# Designing a nanobody against a divalent cation tolerance protein

The target, a divalent cation tolerance protein from Streptomycetaceae: MSDEARILTVLTTTDDEAKARELAAGAIRQRVAACAQISAPVTSVYRWEGEVQSDPEWQVLFKTGEARYDDLEAYIRQAHDYDVPEIIATRVVRGGADYLAWVVEETSAPGT

The starting nanobody, numbered sequentially along its chain: EVQLVESGGGLVQAGGSLRLSCVASGITISGNLMAWYRQPPGNERDWVATILDEKTKYADSVKGRFTVSRDNAKNTLYLQMNSLEPEDTATYYCWDFYYRIWGQGTLVTVSS

Computed backbone of the complex, before any changes:
């Protein structure tokens, strides 16, 4: 039994496209994610202070090995400008073997 | 060999100050997400502070008293601890998220 099938997608959101780009690029540079997709703007609908709000946000979807989740979460909390950022992980149950292996490789600690 | 070595711990009276150092060898810490943690006697390791580039974040219990900084020329992470309290007694560790390595720790004892 190997851990190669244990890949997560991790979602966060921000109300600033420049911040979304920063979050994505930084995670790759820190090797806590293999890649990230930044969405077109989405409409976030939620209740706040008794009122339903509707605001544009950008989603950033990361792919990482499950072994790096705590590091990715720490990175997002450090780099994000929200006090309580959305950080949601979803387990990848199946995927292309070469792609999943690449995600693990790109999130491994360098030559230790 | 790759290692992080903490120093600067010792015995200090409540209200005093200490500066901890974490010197890296075999790796370069410039640009890495790094953190200080501490482990009080008989307890689990707790997060203290995190630094990425110029951005720093702190646990509520140390805000306003502790300052994390980095000197890239000396390949060293610092923790300036002011207004020390007996609850700050712990072994302090530095952690590099990119290389996923811990230092050996340095003991800080704050007497009342």

All structures and binding changes here are computational predictions, not experimental observations.

## Round 1: L33E, K55L, Y98F

Q: What does substituting a residue in each of the nanobody's binding loops (CDRs) do?

A: Predicted binding is much weaker, with no reliable pose. Originally, L33 rests against target Y75 and Q78, K55 hydrogen-bonds to target residues 78–80, and Y98 touches target Q30, R31 and P110. Burying a charge at 33 may be costly. The starting design remains the baseline.

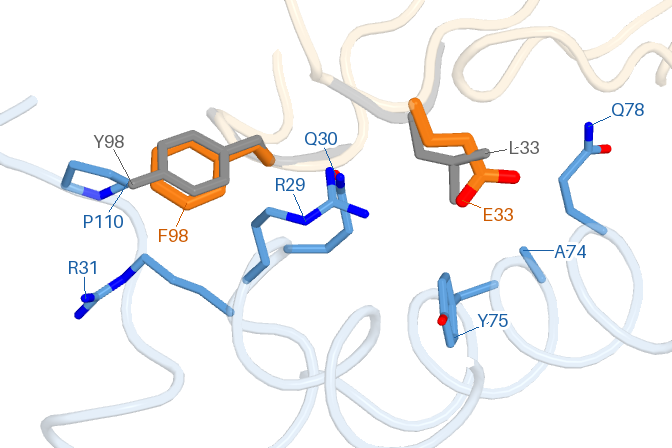
L33E and Y98F overlaid on the earlier pose near target Q30, Y75 and P110, with old side chains gray, new ones orange and target residues blue. Here and below, any dashes link polar atoms that lie close in one sampled model; the description keeps to bonds found in a majority of the models.

## Round 2: K57R, Y99R

Q: How do arginines fare in CDR2 and CDR3?

A: They are predicted to weaken binding sharply, and the model cannot place the binder confidently. Baseline K57 hydrogen-bonds to the backbone of target R77 and H80, while Y99 leans on target P110. Arginine's broader tip may not fit where lysine does.

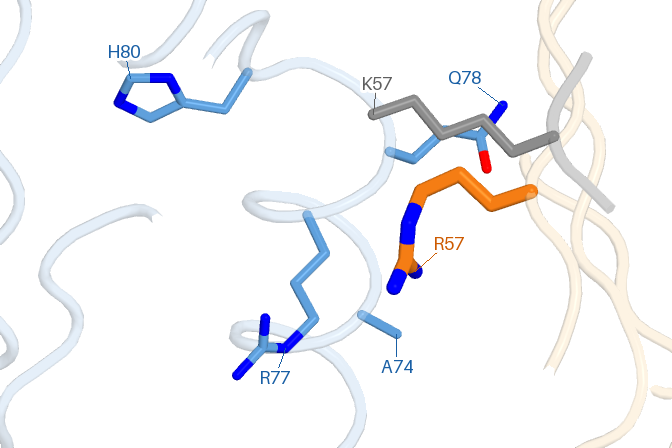
K57R beside target R77, Q78 and H80.

## Round 3: K55V, Y99F

Q: What if both side chains become less polar?

A: The modelled interaction gets weaker and its geometry uncertain. Valine removes a positive charge near target K19, but also the amine that can hydrogen-bond to the target backbone. That loss may matter, as may Y99's missing hydroxyl.

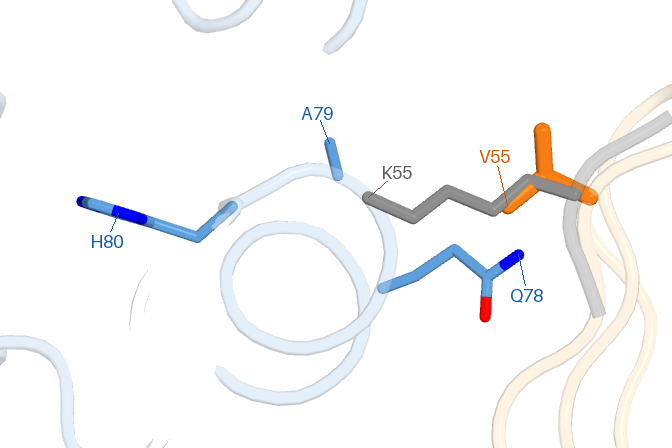
K55V near target Q78, A79 and H80.

## Round 4: Y98F, Y99N

Q: What happens when the neighboring CDR3 tyrosines change together?

A: The pair is predicted to be strongly deleterious, leaving no trustworthy pose. Both tyrosines touch target P110, and aromatic rings pack well against proline. F98 keeps its ring and N99 does not, but their effects cannot be separated.

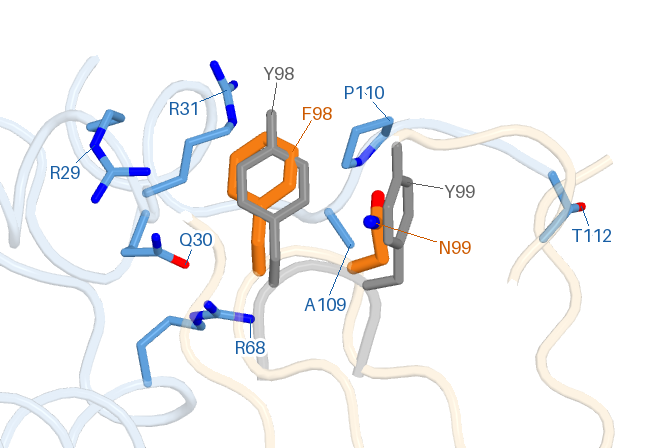
Y98F and Y99N near target R31 and P110.

## Round 5: F97R, R100K

Q: How does an extra positive charge in CDR3 play out?

A: Predicted binding is far weaker, with no dependable placement. In the baseline, F97 lies against target D71 and A74, and R100 forms a salt bridge with D71. R100 is already close to target R68, so another cation may add repulsion.

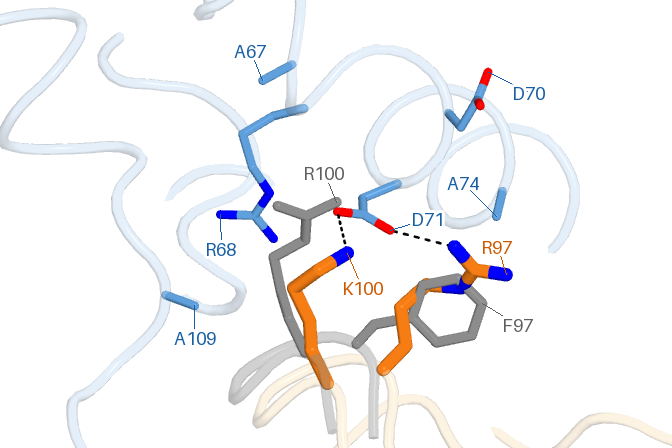
F97R and R100K near target R68, D71 and A74.

## Round 6: L33S, L52G, Y98L

Q: What comes of shrinking these side chains?

A: It is expected to hurt considerably, and no convincing complex emerges. Binder L33 and L52 both cover the helix bearing target Y75 and Q78. Serine and glycine probably leave that surface bare, while L98 also gives up a ring beside target P110.

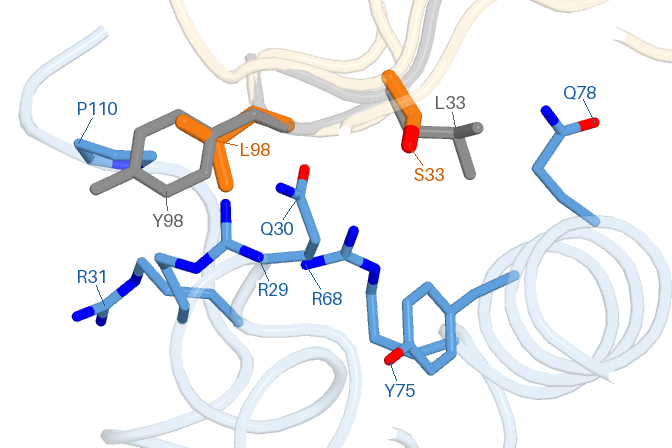
L33S and Y98L overlaid on the earlier pose near target Q30, Y75 and P110.

## Round 7: L33M, Y99W

Q: What about a longer chain in CDR1 and a larger ring in CDR3?

A: Predicted binding is stronger. M33 keeps leucine's backbone hydrogen bond to target Q30 and its contacts with Y75 and Q78, and now also nestles against Q30 and A74. W99 still meets target P110. Binder R100 loses its salt bridge, but fuller nonpolar packing plausibly compensates. This becomes the baseline.

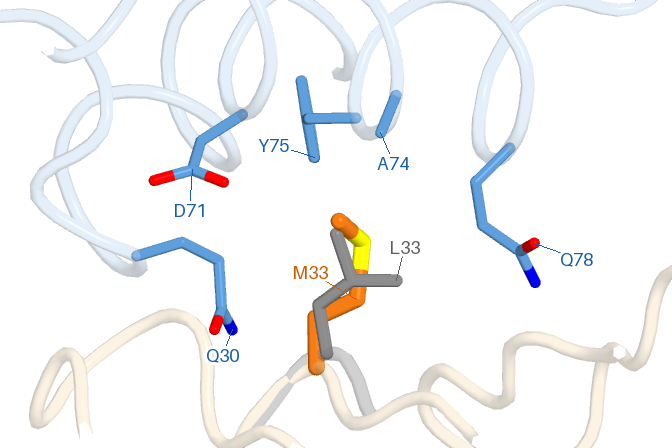
L33M among target Q30, A74, Y75 and Q78.

## Round 8: T56P, F97T

Q: How do a CDR2 proline and a smaller residue at 97 fare?

A: Together they are predicted to be beneficial. P56, like threonine, only grazes target Q78, but neighboring K57 adds hydrogen bonds to the backbone of target Q78 and H80, perhaps because proline stiffens the loop. T97 gives up the ring's contacts with target D71 and A74 while keeping the backbone bond to R68. Both join the baseline.

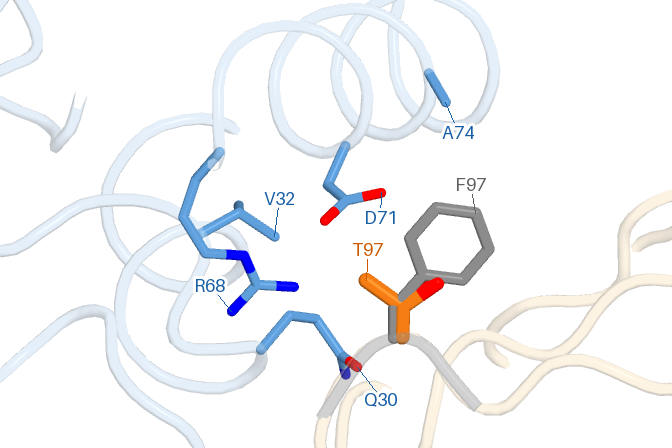
F97T near target R68, D71 and A74.

## Round 9: G31Q, W95S

Q: What if CDR1 gains a side chain while CDR3 loses a large one?

A: The modelled interaction gets much weaker. Q31 preserves the backbone bond to target Q30, while S95 loses tryptophan's light touch on target D71. Binder M33 stops packing against Q30, and T50 trades packing on target Q78 for a hydrogen bond. These modest shifts hardly explain the drop; loop shape may be involved.

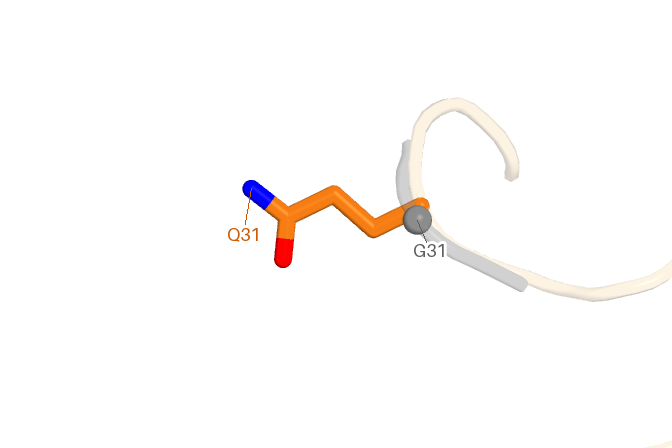
G31Q, with no target residue close enough to be drawn.

## Round 10: K57N, R100K

Q: What follows from trimming these basic residues?

A: Predicted binding is weaker. N57 loses lysine's hydrogen bonds to the backbone of target R77, Q78 and H80, probably because it is too short. K100 stays near the like-charged target R68 and loses contact with A109.

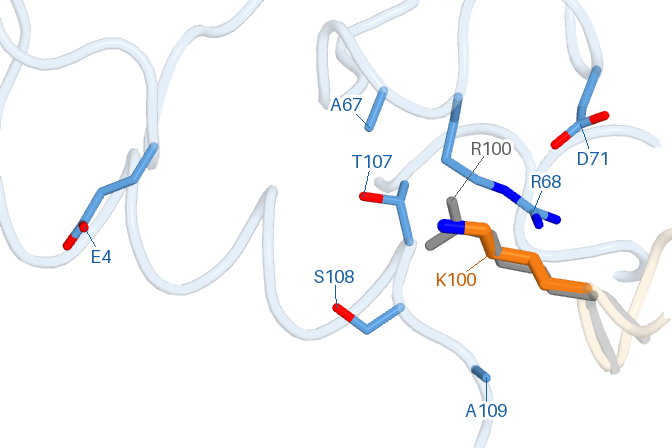
R100K near target R68, D71 and A109.

## Round 11: T50S, L52K

Q: How does a more polar CDR2 behave?

A: It is predicted to weaken binding greatly, leaving the pose unresolved. Baseline T50 touches target Q78, and L52 touches Y75 and Q78. Serine removes a methyl group, and lysine puts a charge where nonpolar cover seems preferred.

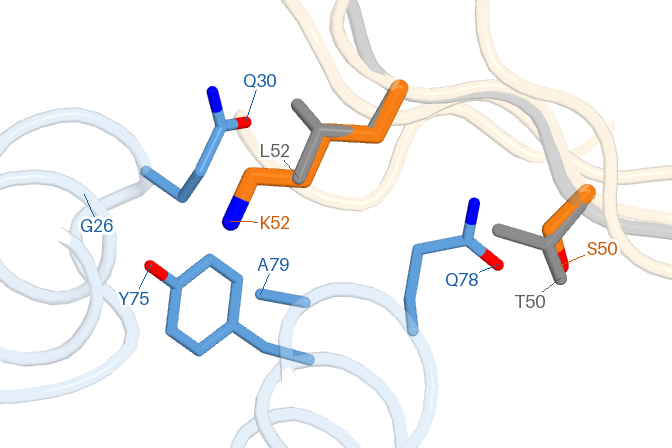
T50S and L52K overlaid on the earlier pose near target Y75 and Q78.

## Round 12: T50F, K57R, Y98A

Q: What if CDR2 gains bulk as CDR3 sheds some?

A: The combination is expected to hurt. F50 contacts target A74 instead of Q78. R57 still touches Q78 but lacks lysine's hydrogen bonds. A98 retains target Q30 while losing R29, R31 and P110. Any of these losses could contribute.

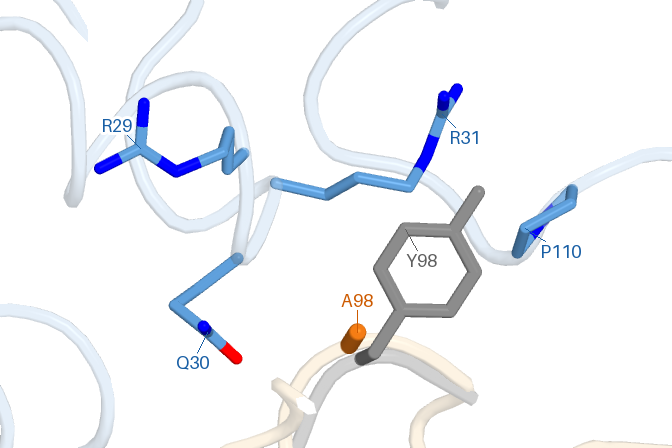
Y98A near target Q30, R31 and P110.

## Round 13: K57H, Y98W, W99L

Q: What happens if tryptophan moves to 98 and histidine takes 57?

A: Predicted binding is much weaker, and the binder's position is uncertain. Histidine probably cannot reach the target backbone as K57 does. The other substitutions reshape the surface facing target P110, with unknown individual effects.

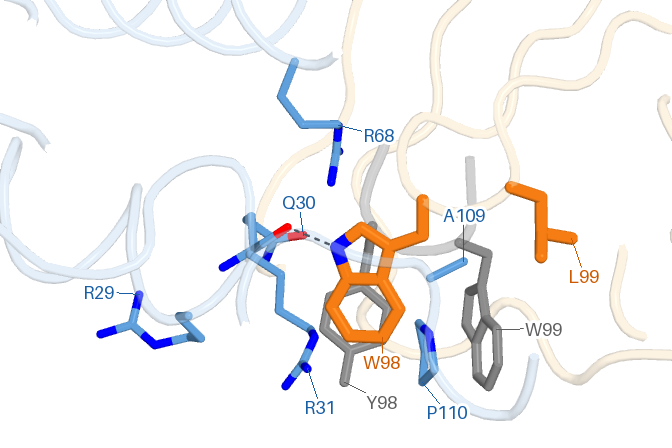
Y98W and W99L near target R31 and P110.

## Round 14: K55N, Y98R, W99N

Q: How does the binder fare with asparagines and an arginine here?

A: The set is predicted to be neutral. N55 keeps the backbone bond to target Q78, and N99 still touches P110. R98 leaves P110 and hydrogen-bonds to target R29's backbone, at the price of sitting near positive R31. Binder R100 regains its salt bridge to target D71. Gains and losses may cancel, and the baseline stays.

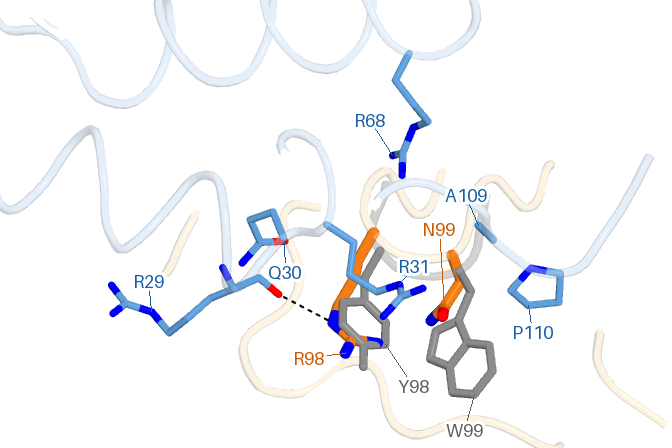
Y98R and W99N near target R29, R31 and P110.

## Round 15: I51F, Y98R

Q: What does R98 do alongside a CDR2 phenylalanine?

A: Predicted binding is essentially unchanged. F51 loses isoleucine's marginal contact with target Q78. R98 again pairs a bond to target R29 with a like charge near R31, and binder D53 approaches the similarly negative target E22. Position 98 apparently needs no ring. Neither substitution is kept.

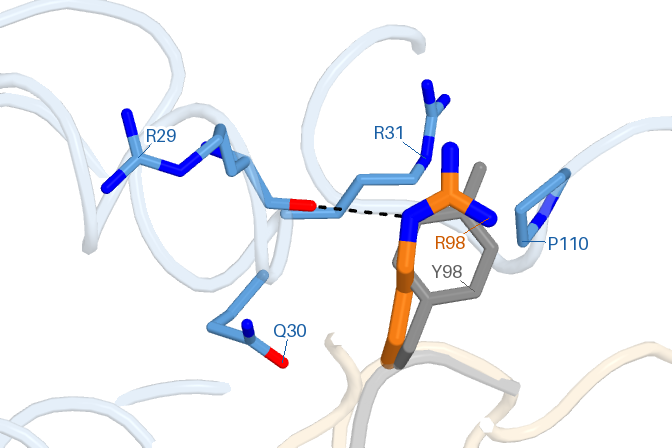
Y98R near target R29, Q30 and R31.

## Round 16: N32Y, T97I

Q: What do bulkier residues at 32 and 97 bring?

A: The modelled interaction gets weaker. Y32 only brushes target R29 and Q30. I97 keeps the backbone bond to target R68 and adds contacts with Q30, V32 and D71, while binder M33 stops packing against Q30. Extra contacts alone evidently guarantee nothing.

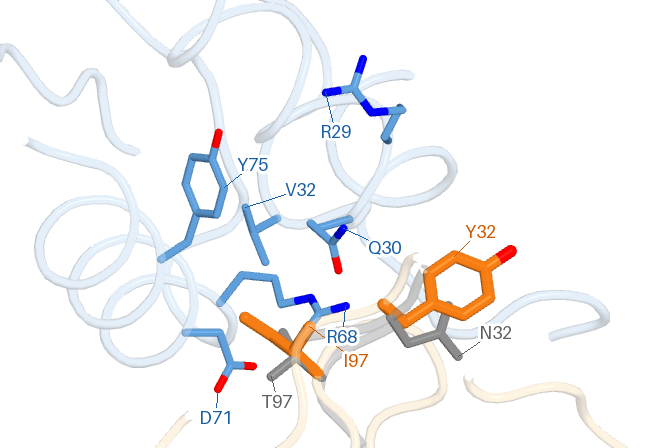
N32Y and T97I near target Q30, V32 and D71.

## Round 17: G31Y, M33N, T97E

Q: How do a ring, an amide and an acid fare at these positions?

A: They are predicted to be highly deleterious, with no credible pose. N33 replaces methionine's nonpolar reach toward target A74 and Y75, E97 could bring a negative charge near target D71, and Y31 may crowd target Q30.

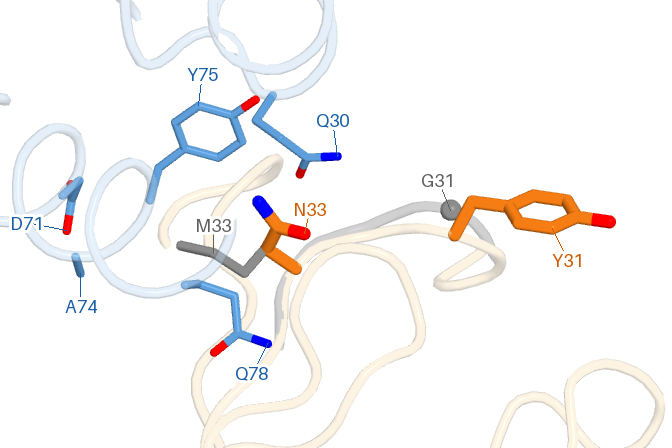
G31Y and M33N overlaid on the earlier pose near target Q30, A74 and Y75.

## Round 18: T50R, Y98V, R100W

Q: What if CDR2 gains an arginine while CDR3 turns more hydrophobic?

A: This is predicted to strengthen binding. Where T50 simply touched target Q78, R50 packs against and hydrogen-bonds to both Q78 and A74, the latter through its backbone. V98 retains target Q30, R31 and P110. W100 removes the like charge beside target R68 and lies against A67, R68 and S108. These gains seem to outweigh binder K57's lost bonds to Q78 and H80. All three enter the baseline.

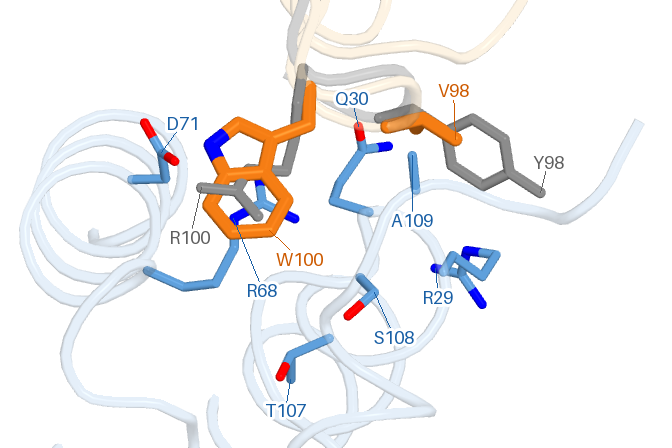
Y98V and R100W near target Q30, R68 and S108.

## Round 19: G31H, T97S, W100S

Q: What comes of a CDR1 histidine and serines in CDR3?

A: Predicted binding is far weaker, and the model finds no pose it trusts. Serine is unlikely to cover target A67, R68 and S108 as W100 does. Changing G31 and T97 may also disturb their backbone bonds to target Q30 and R68. The baseline stands.

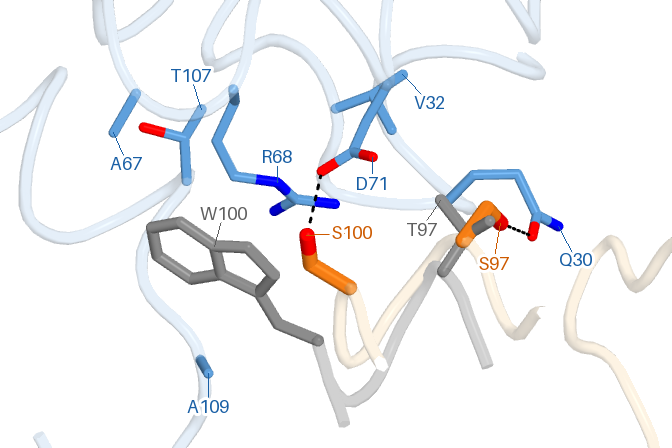
T97S and W100S near target A67, R68 and D71.

## What this target wants

The best design comes from round 18 and carries L33M, T50R, T56P, F97T, Y98V, Y99W and R100W. Its modelled interface is confident, and its predicted binding is much stronger than at the start.

Final sequence: EVQLVESGGGLVQAGGSLRLSCVASGITISGNMMAWYRQPPGNERDWVARILDEKPKYADSVKGRFTVSRDNAKNTLYLQMNSLEPEDTATYYCWDTVWWIWGQGTLVTVSS

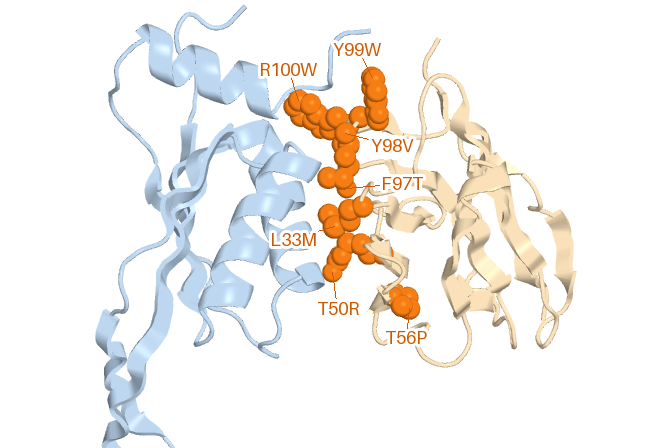
The final complex, with the target pale blue, the binder pale orange and substituted side chains as orange spheres.

Because substitutions came in groups, preferences at single positions are inferences. Along the target helix from A74 to Q78, the predictions favor nonpolar cover from binder M33 and L52, with long hydrogen-bond donors at R50 and K57. Backbone bonds from binder G31 and M33 to target Q30, K55 to Q78, and T97 to R68 help position the loops.

In CDR3, the predictions favor a compact threonine at 97, with W95 against target D71 and W100 against target R68. Positions 98 and 99 tolerate some variety, with valine and tryptophan covering target P110 in the best design. A salt bridge to D71 appears dispensable.

The predictions argue against small or polar residues at binder positions 33 and 52, charges at 97, and replacing G31 or K57. Every variant with such a change has weaker predicted binding, though always alongside other substitutions.